# Substitutions in a nanobody against a Lacticaseibacillus DUF956 family protein

Target, a DUF956 family protein from Lacticaseibacillus: MVESLNKTVEYAIKVNSMITPNDPKPGVMALGDNGLEYRANNGVGFIQVPWANITLIRAQIMGKKHVRGFFVDLDDGRSLNFVASDAIPALRVMRDHLGSDKLVRTKTIGRTVAKWWHNKFGKKTEA

Starting nanobody, numbered sequentially rather than by an antibody scheme: QVQLQESGGGLVQAGGSLRLSCAASGNTSITSSVGWYRQAPGKEREFVAAIVRRGRTLYADSVKGRFTISRDNAKNTVYLQMNSLKPEDTAVYYCASLNSGYWGQGTQVTVSS

A model of the two together, with the target as the first chain:
Amino acid sequence: MVESLNKTVEYAIKVNSMITPNDPKPGVMALGDNGLEYRANNGVGFIQVPWANITLIRAQIMGKKHVRGFFVDLDDGRSLNFVASDAIPALRVMRDHLGSDKLVRTKTIGRTVAKWWHNKFGKKTEA
Amino acid sequence: QVQLQESGGGLVQAGGSLRLSCAASGNTSITSSVGWYRQAPGKEREFVAAIVRRGRTLYADSVKGRFTISRDNAKNTVYLQMNSLKPEDTAVYYCASLNSGYWGQGTQVTVSS
């Protein structure tokens, strides 16, 4: 039995937890007064994160206006990744609790991935 | 001590309807957040529908347009109205709190062709 984090659930969204990238775990994330709670649909796996333990939410942007999902960066250095098809309303709820300075877009990650790819393949080609 | 109790399951012909109920017992308000899940034999449990604060709802794509979740605060009960039932909807249906470990014991829904 898991102690409840939220007394009030303000929004719920279908997500896949990407903690195991080759085995995404479908579940529901509840956003509430004290934090976010993810429950896997199959009943195995439950993640509770108080708002106070979140240092940053990094939204993964695809194209001009499609949000693929987001990373939840924790104050202990861990990062949780969730994929969702309808993340914008959930991100707004998170912004309302965390402040806009803790929500960032991942456009730089796209350029960072492109630079990483170039450096990785350039080094192997040059060797 | 909190218990969730499902009711309203049964046998129904394809195309028919059933209404499931999820009632909380004890000193608990069910006005918070409730989800319905289902599990067919040999399959993983899957999400069906949820209702949260202010009457906001969430549905699995497979049931959208056919199922409606609602809440009666006076009766401390959440309902799942299931219309246009298909044999693929055959499963044990569970209600659960979205933010805790409380689950109902399940109610069987069987849809015959």

All structures and binding effects described here are computed predictions, not laboratory measurements.

## Tyr59Leu

Tyr59Leu, in CDR2, is predicted to bind worse than the starting nanobody. Both residues hydrogen-bond to target Lys14 through the backbone, so the local contact does not explain the decline. Farther away, binder Asn99 stops packing against target Val9.

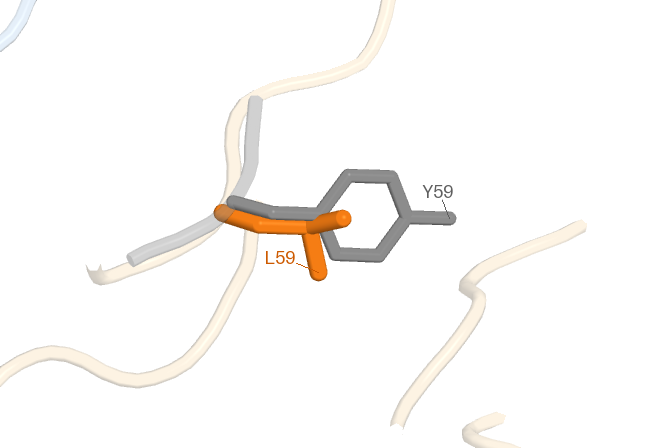
Tyr59Leu, with the old side chain gray and the new one orange; target residues, blue in other close-ups, are too distant to appear. Dashes in these pictures mark polar contacts in a single prediction; only those that persist from model to model count as bonds in the text.

## Asn99Asp/Ser100Ala

The calculation strongly disfavors Asn99Asp/Ser100Ala. In the starting CDR3, Asn99 rests against target Val9, and the backbones of Asn99 and Ser100 hydrogen-bond to target Ser4 and Arg39, respectively. The mutant cannot be placed reliably on the target. Its new carboxylate may be repelled by nearby target Glu37, but the two substitutions' effects cannot be separated.

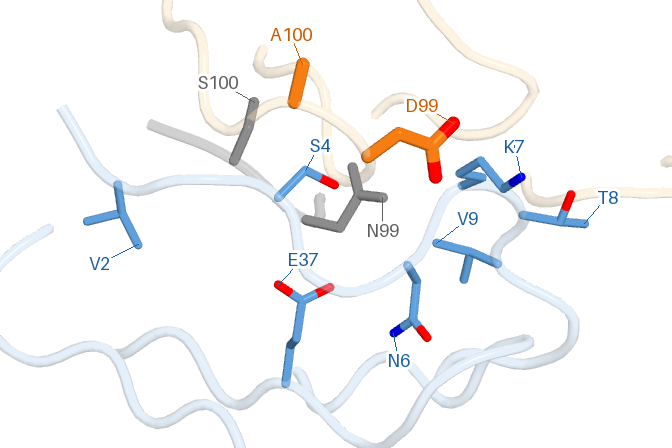
Asn99Asp/Ser100Ala laid onto the starting pose, near target Ser4, Val9 and Glu37.

## Ser97Gly

Ser97Gly leaves predicted binding about the same and is not kept. This CDR3 position loses its backbone hydrogen bond to target Arg39, while binder Asn99 exchanges its contacts with target Ser4 and Val9 for packing against Glu37. Glycine may let the loop settle into a comparable arrangement.

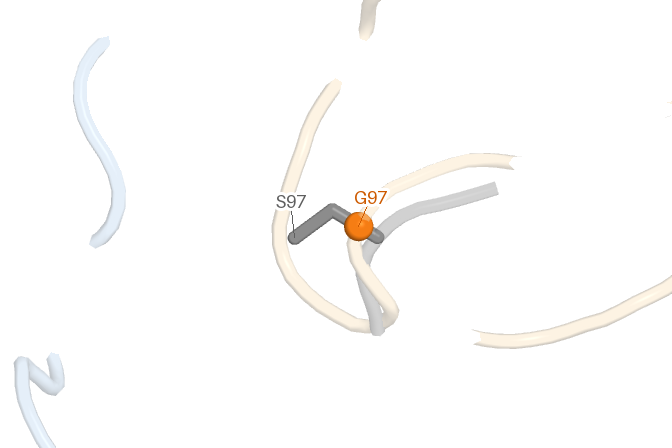
Ser97Gly, with no target residue close enough to be drawn.

## Arg56Lys

The predicted effect of Arg56Lys in CDR2 is neutral. Arginine and lysine are both long and positively charged, and both lie against target Tyr11, suggesting that this contact does not need the guanidinium group. The starting nanobody remains the current lead.

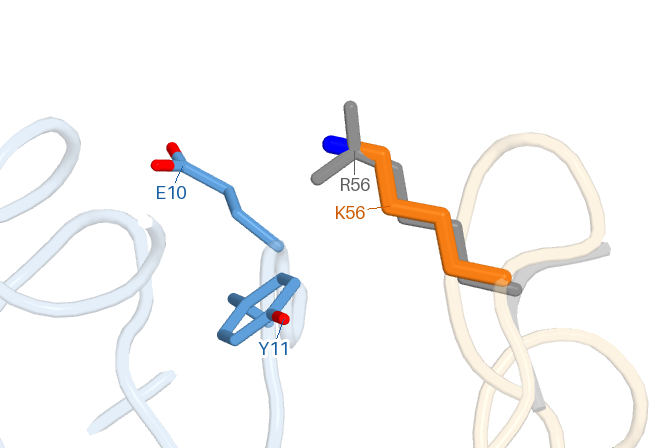
Arg56Lys beside target Glu10 and Tyr11.

## Leu98Lys

Leu98Lys underperforms badly in silico. The CDR3 leucine only grazes target Arg39, yet the mutant has no dependable binding pose, so lost contacts hardly account for the result. Leucine may support the loop's shape, or lysine may bring positive charge too near that arginine.

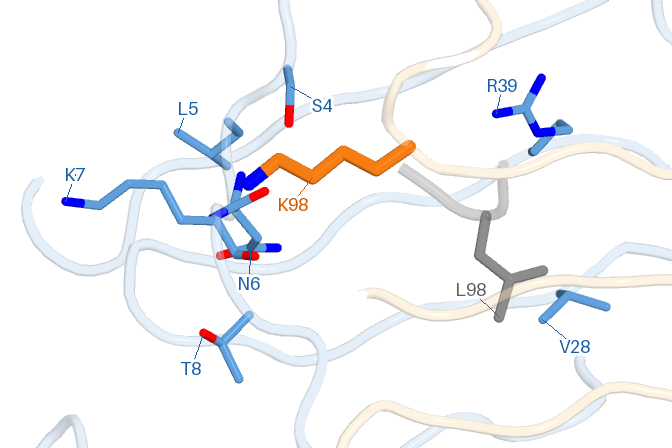
Leu98Lys superimposed on the starting pose, with target Ser4, Lys7, Val28 and Arg39.

## Tyr59His

Tyr59His is predicted to impair binding. As with leucine, the backbone hydrogen bond to target Lys14 survives. Since neither an aliphatic side chain nor a smaller aromatic ring matches tyrosine, it may have a structural role that the interface contacts do not reveal.

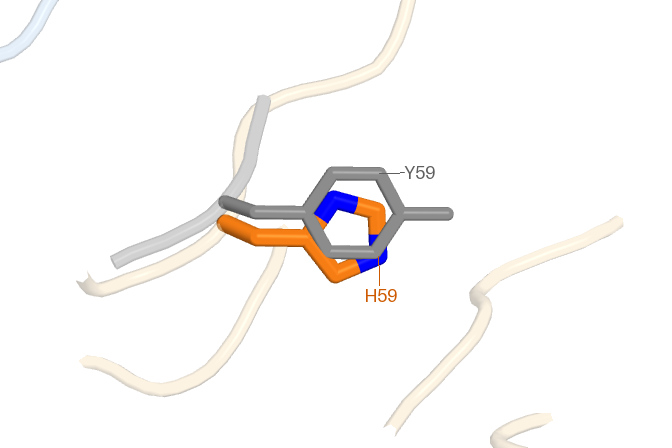
Tyr59His, with no target residue near enough to show.

## Val52Leu

Val52Leu is predicted to bind far worse. In CDR2, valine packs against target Val9, whereas leucine also reaches Tyr11 and Ala12, and binder Trp103 gains contact with target Arg39. However, the main-chain hydrogen bond between binder Arg53 and target Val9 disappears. The larger side chain may hold the backbones apart, at a cost that extra packing does not repay.

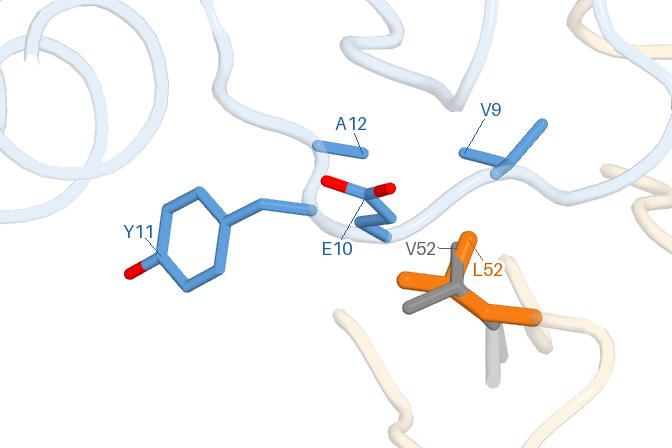
Val52Leu among target Val9, Glu10, Tyr11 and Ala12.

## Asn99Thr

Asn99Thr outperforms the starting nanobody in silico and becomes the current lead. Threonine keeps this CDR3 position's backbone hydrogen bond to target Ser4 and also bonds to that serine through its side chain. Its packing shifts from target Val9 to Glu37. The short, branched side chain plausibly holds its hydroxyl beside the serine without bringing a charge near the glutamate.

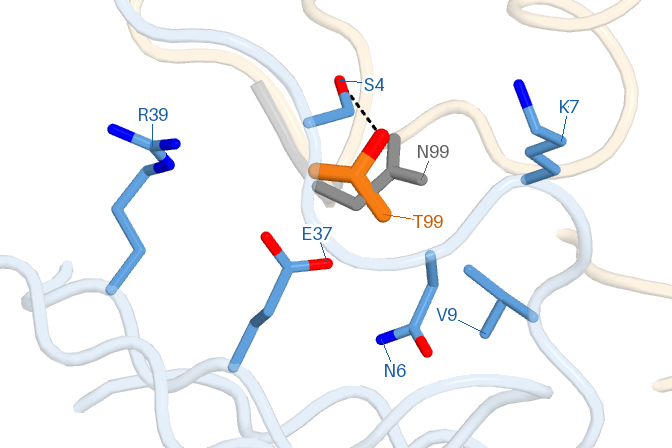
Asn99Thr with target Ser4, Val9, Glu37 and Arg39.

## Leu58Asn

Relative to the new lead, the predicted effect of Leu58Asn is strongly negative. Leu58 in CDR2 lies across the target strand formed by Ala12, Ile13 and Lys14, and with asparagine no convincing complex emerges. A polar amide is probably a poor replacement for the nonpolar surface covering this strand.

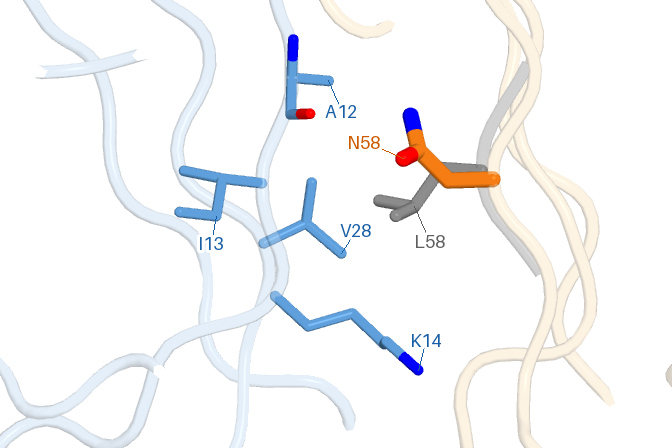
Leu58Asn laid onto the lead's pose, by target Ala12, Ile13, Lys14 and Val28.

## Arg53Asn/Arg56Gln

The calculation favors Arg53Asn/Arg56Gln, and both CDR2 substitutions join Asn99Thr in the current lead. Arg53 packs against target Thr8 and pairs its backbone with that of Val9. Asn53 packs against both residues and uses its side chain to hydrogen-bond to the Val9 backbone.

At position 56, glutamine preserves the packing against target Tyr11, but bonds to the target backbone at Ala12, where arginine in the preceding lead bonds at Glu10. Binder Arg54 also gains contact with target Glu10. Amides can both donate and accept hydrogen bonds, which may suit this accessible stretch of backbone, although neither substitution can be credited alone.

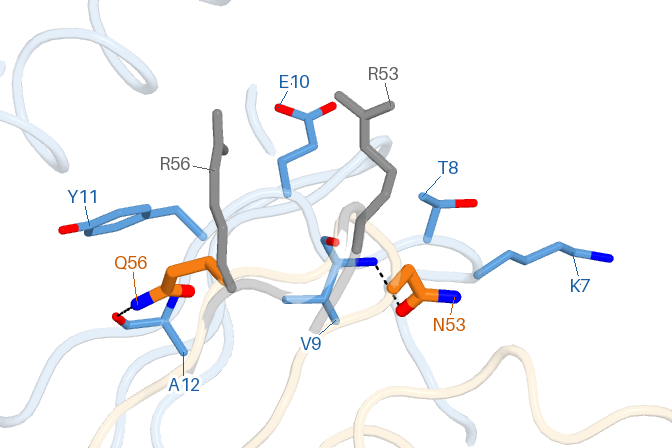
Arg53Asn/Arg56Gln along target residues Lys7 to Ala12.

## Gln56Thr

Gln56Thr underperforms the current lead in silico. Threonine still touches target Tyr11 but loses the hydrogen bond to the Ala12 backbone. Its hydroxyl probably sits too close to the binder's main chain to span the gap.

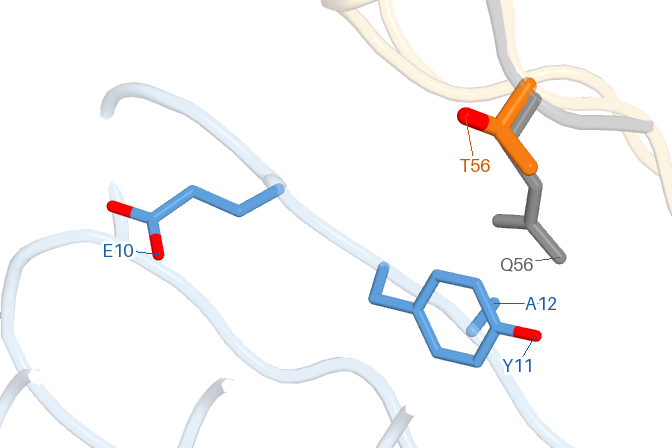
Gln56Thr beside target Glu10, Tyr11 and Ala12.

## Leu58Lys/Tyr59Leu

Leu58Lys/Tyr59Leu is predicted to impair binding severely. In the lead, these positions cover target Ala12 to Lys14 and hydrogen-bond to Lys14; the mutant yields no trustworthy pose. Tyr59Leu is already unfavorable alone in the starting nanobody, and Lys58 may compound the loss by placing a like charge beside target Lys14.

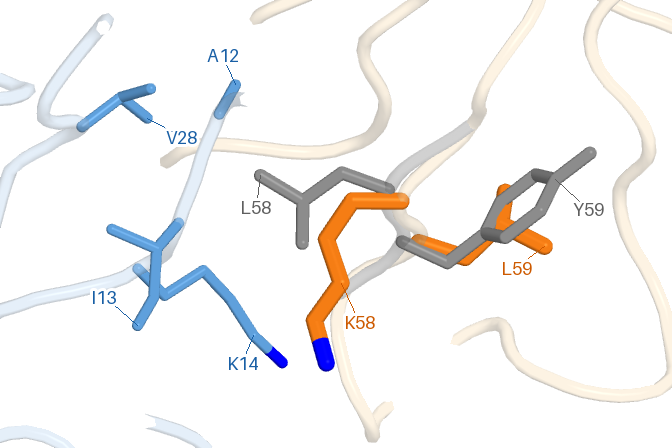
Leu58Lys/Tyr59Leu superimposed on the lead's pose, near target Ala12, Ile13, Lys14 and Val28.

## Asn53Ser/Gln56Asn

Asn53Ser/Gln56Asn is heavily disfavored by the calculation. Ser53 retains packing against target Thr8 and Val9 and hydrogen bonding to the Val9 backbone. Asn56, one methylene shorter than glutamine, loses the bond to target Ala12 and merely brushes Glu10 and Tyr11. This suggests insufficient reach at position 56, though the serine may also contribute.

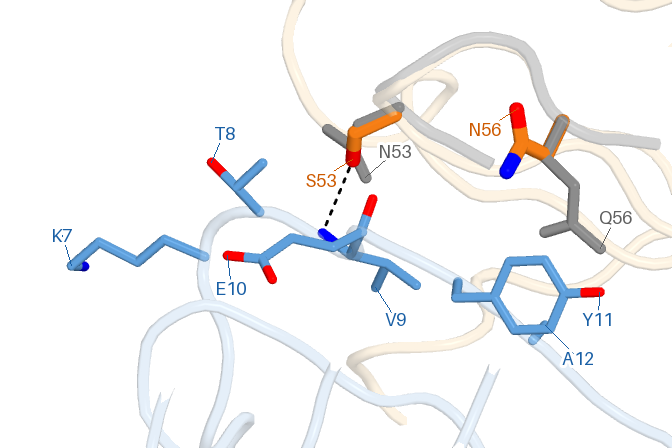
Asn53Ser/Gln56Asn alongside target Lys7 to Ala12.

## Gln56Asn/Ser100Ile

The predicted effect of Gln56Asn/Ser100Ile is negative. Asn56 again gives up close packing against target Tyr11 and the bond to Ala12. In CDR3, Ser100 is only marginally in contact with target Arg39 in this lead, and the bulkier isoleucine just skims target Met1, Ser4 and Arg39. The result fits a need for length at position 56 without isolating it.

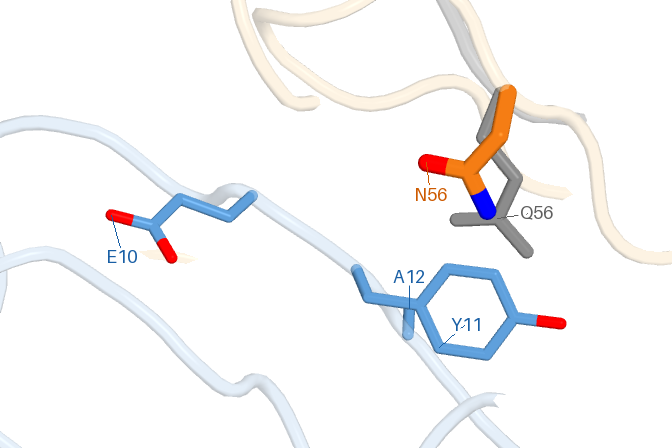
Gln56Asn with target Glu10, Tyr11 and Ala12.

## Arg54Gly/Leu58Asn

Arg54Gly/Leu58Asn is predicted to bind much worse. Glycine removes the CDR2 arginine's contact with target Glu10, and Asn58 trades packing along target Ala12 to Lys14 for a hydrogen bond to the Ala12 backbone. Target Lys14 also loses its hydrogen bond to binder Tyr59 and its salt bridge to binder Asp61, while binder Asn53 no longer packs against target Val9. New contact between binder Tyr37 and target Val28 evidently does not compensate. Together with the Leu58Asn single mutant, this suggests that leucine anchors the surrounding interface.

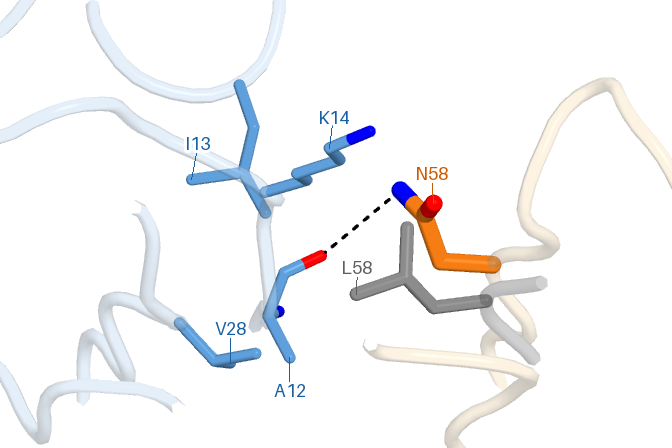
Leu58Asn facing target Ala12, Ile13, Lys14 and Val28.

## Gly101Pro

Gly101Pro is predicted to improve binding and is carried into the current lead. The CDR3 glycine scarcely reaches target Arg39, whereas the proline ring nestles against target Val2 and Phe46. Neighboring binder Tyr102 gains hydrogen bonds from its side chain to the target Val2 backbone and from its backbone to target Arg39. Binder Gln1 now meets target Met1 as well. Proline probably both covers a nonpolar patch and restrains the loop in a useful shape.

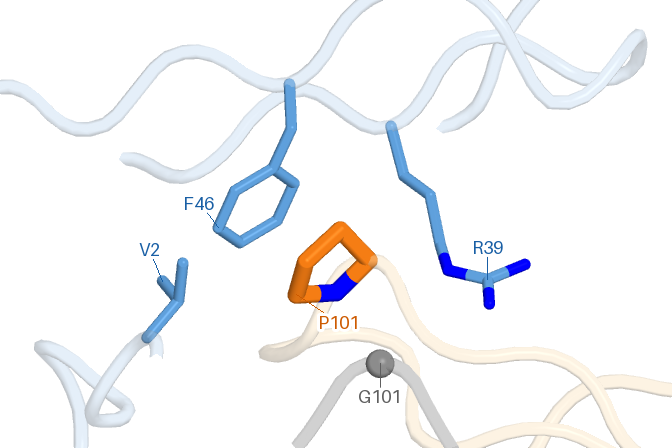
Gly101Pro with target Val2, Arg39 and Phe46.

## Val52Asp/Tyr102Leu

Val52Asp/Tyr102Leu underperforms the updated lead in silico. Asp52 still contacts target Val9, though a carboxylate is probably ill suited to that nonpolar neighbor. Binder Gln56 leaves target Tyr11 and Ala12 to bond with the Glu10 backbone. Leu102 keeps the backbone bond to target Arg39 but lacks tyrosine's packing against Met1 and hydroxyl bond to Val2. Either substitution could be responsible.

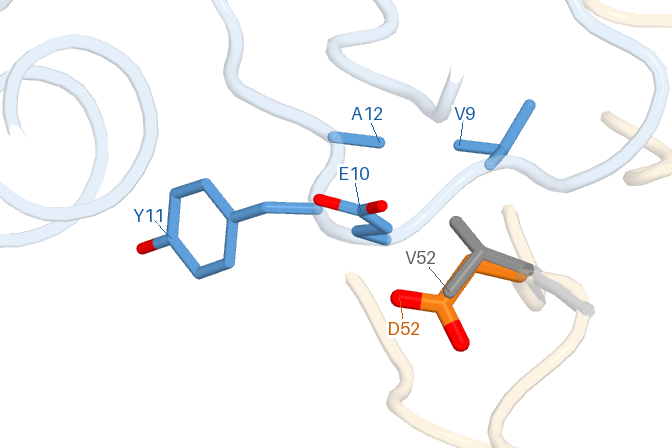
Val52Asp near target Val9, Glu10, Tyr11 and Ala12.

## Ser33Arg/Tyr102Leu

The calculation disfavors Ser33Arg/Tyr102Leu. In CDR1, arginine retains serine's packing against target Val9 and adds hydrogen bonds to target Ser4 and the backbones of Asn6 and Lys7. Leu102 again forfeits the contacts with target Met1 and Val2, and binder Gln1 also parts from Met1. Losing tyrosine may outweigh the new bonds, but Ser33Arg is not tested alone.

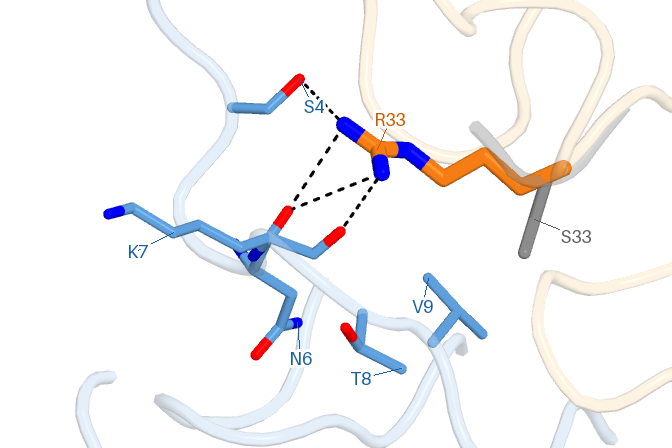
Ser33Arg with target Ser4, Asn6, Lys7 and Val9.

## Arg53Asn/Arg56Gln/Asn99Thr/Gly101Pro

The best design overall carries these four substitutions. It is predicted to bind far better than the starting nanobody, with a confidently modelled interface.

Final sequence: QVQLQESGGGLVQAGGSLRLSCAASGNTSITSSVGWYRQAPGKEREFVAAIVNRGQTLYADSVKGRFTISRDNAKNTVYLQMNSLKPEDTAVYYCASLTSPYWGQGTQVTVSS

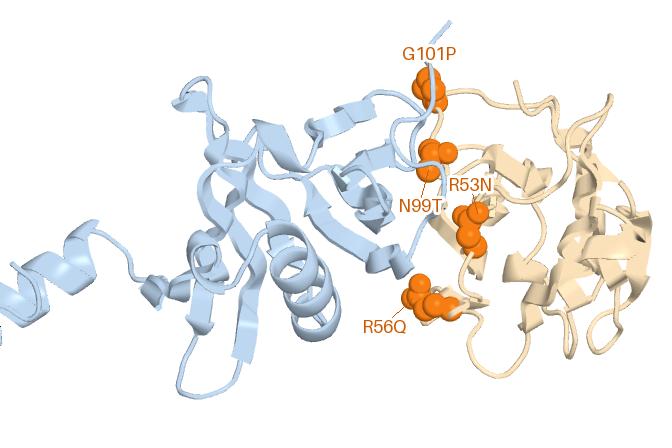
The final complex, with the target pale blue, the binder pale orange and the side chains that differ from the start as orange spheres.

In CDR2, the predictions favor a close fit along target Thr8 to Lys14. This means a compact valine at binder position 52, a nonpolar leucine at 58, tyrosine at 59, and the amide pair Asn53 and Gln56, the latter long enough to reach the target Ala12 backbone. Framework Phe47 and Asp61, never varied, add packing and a salt bridge at target Lys14.

In CDR3, they favor a small hydroxyl-bearing threonine at 99 beside target Ser4 and a rigid proline at 101 against target Val2 and Phe46, with Leu98 and probably Tyr102 retained. They argue against extra bulk at 52, shorter side chains at 56, polar or charged residues at 58 and lysine at 98, and against gaining contacts at the expense of hydrogen bonds to the target's backbone.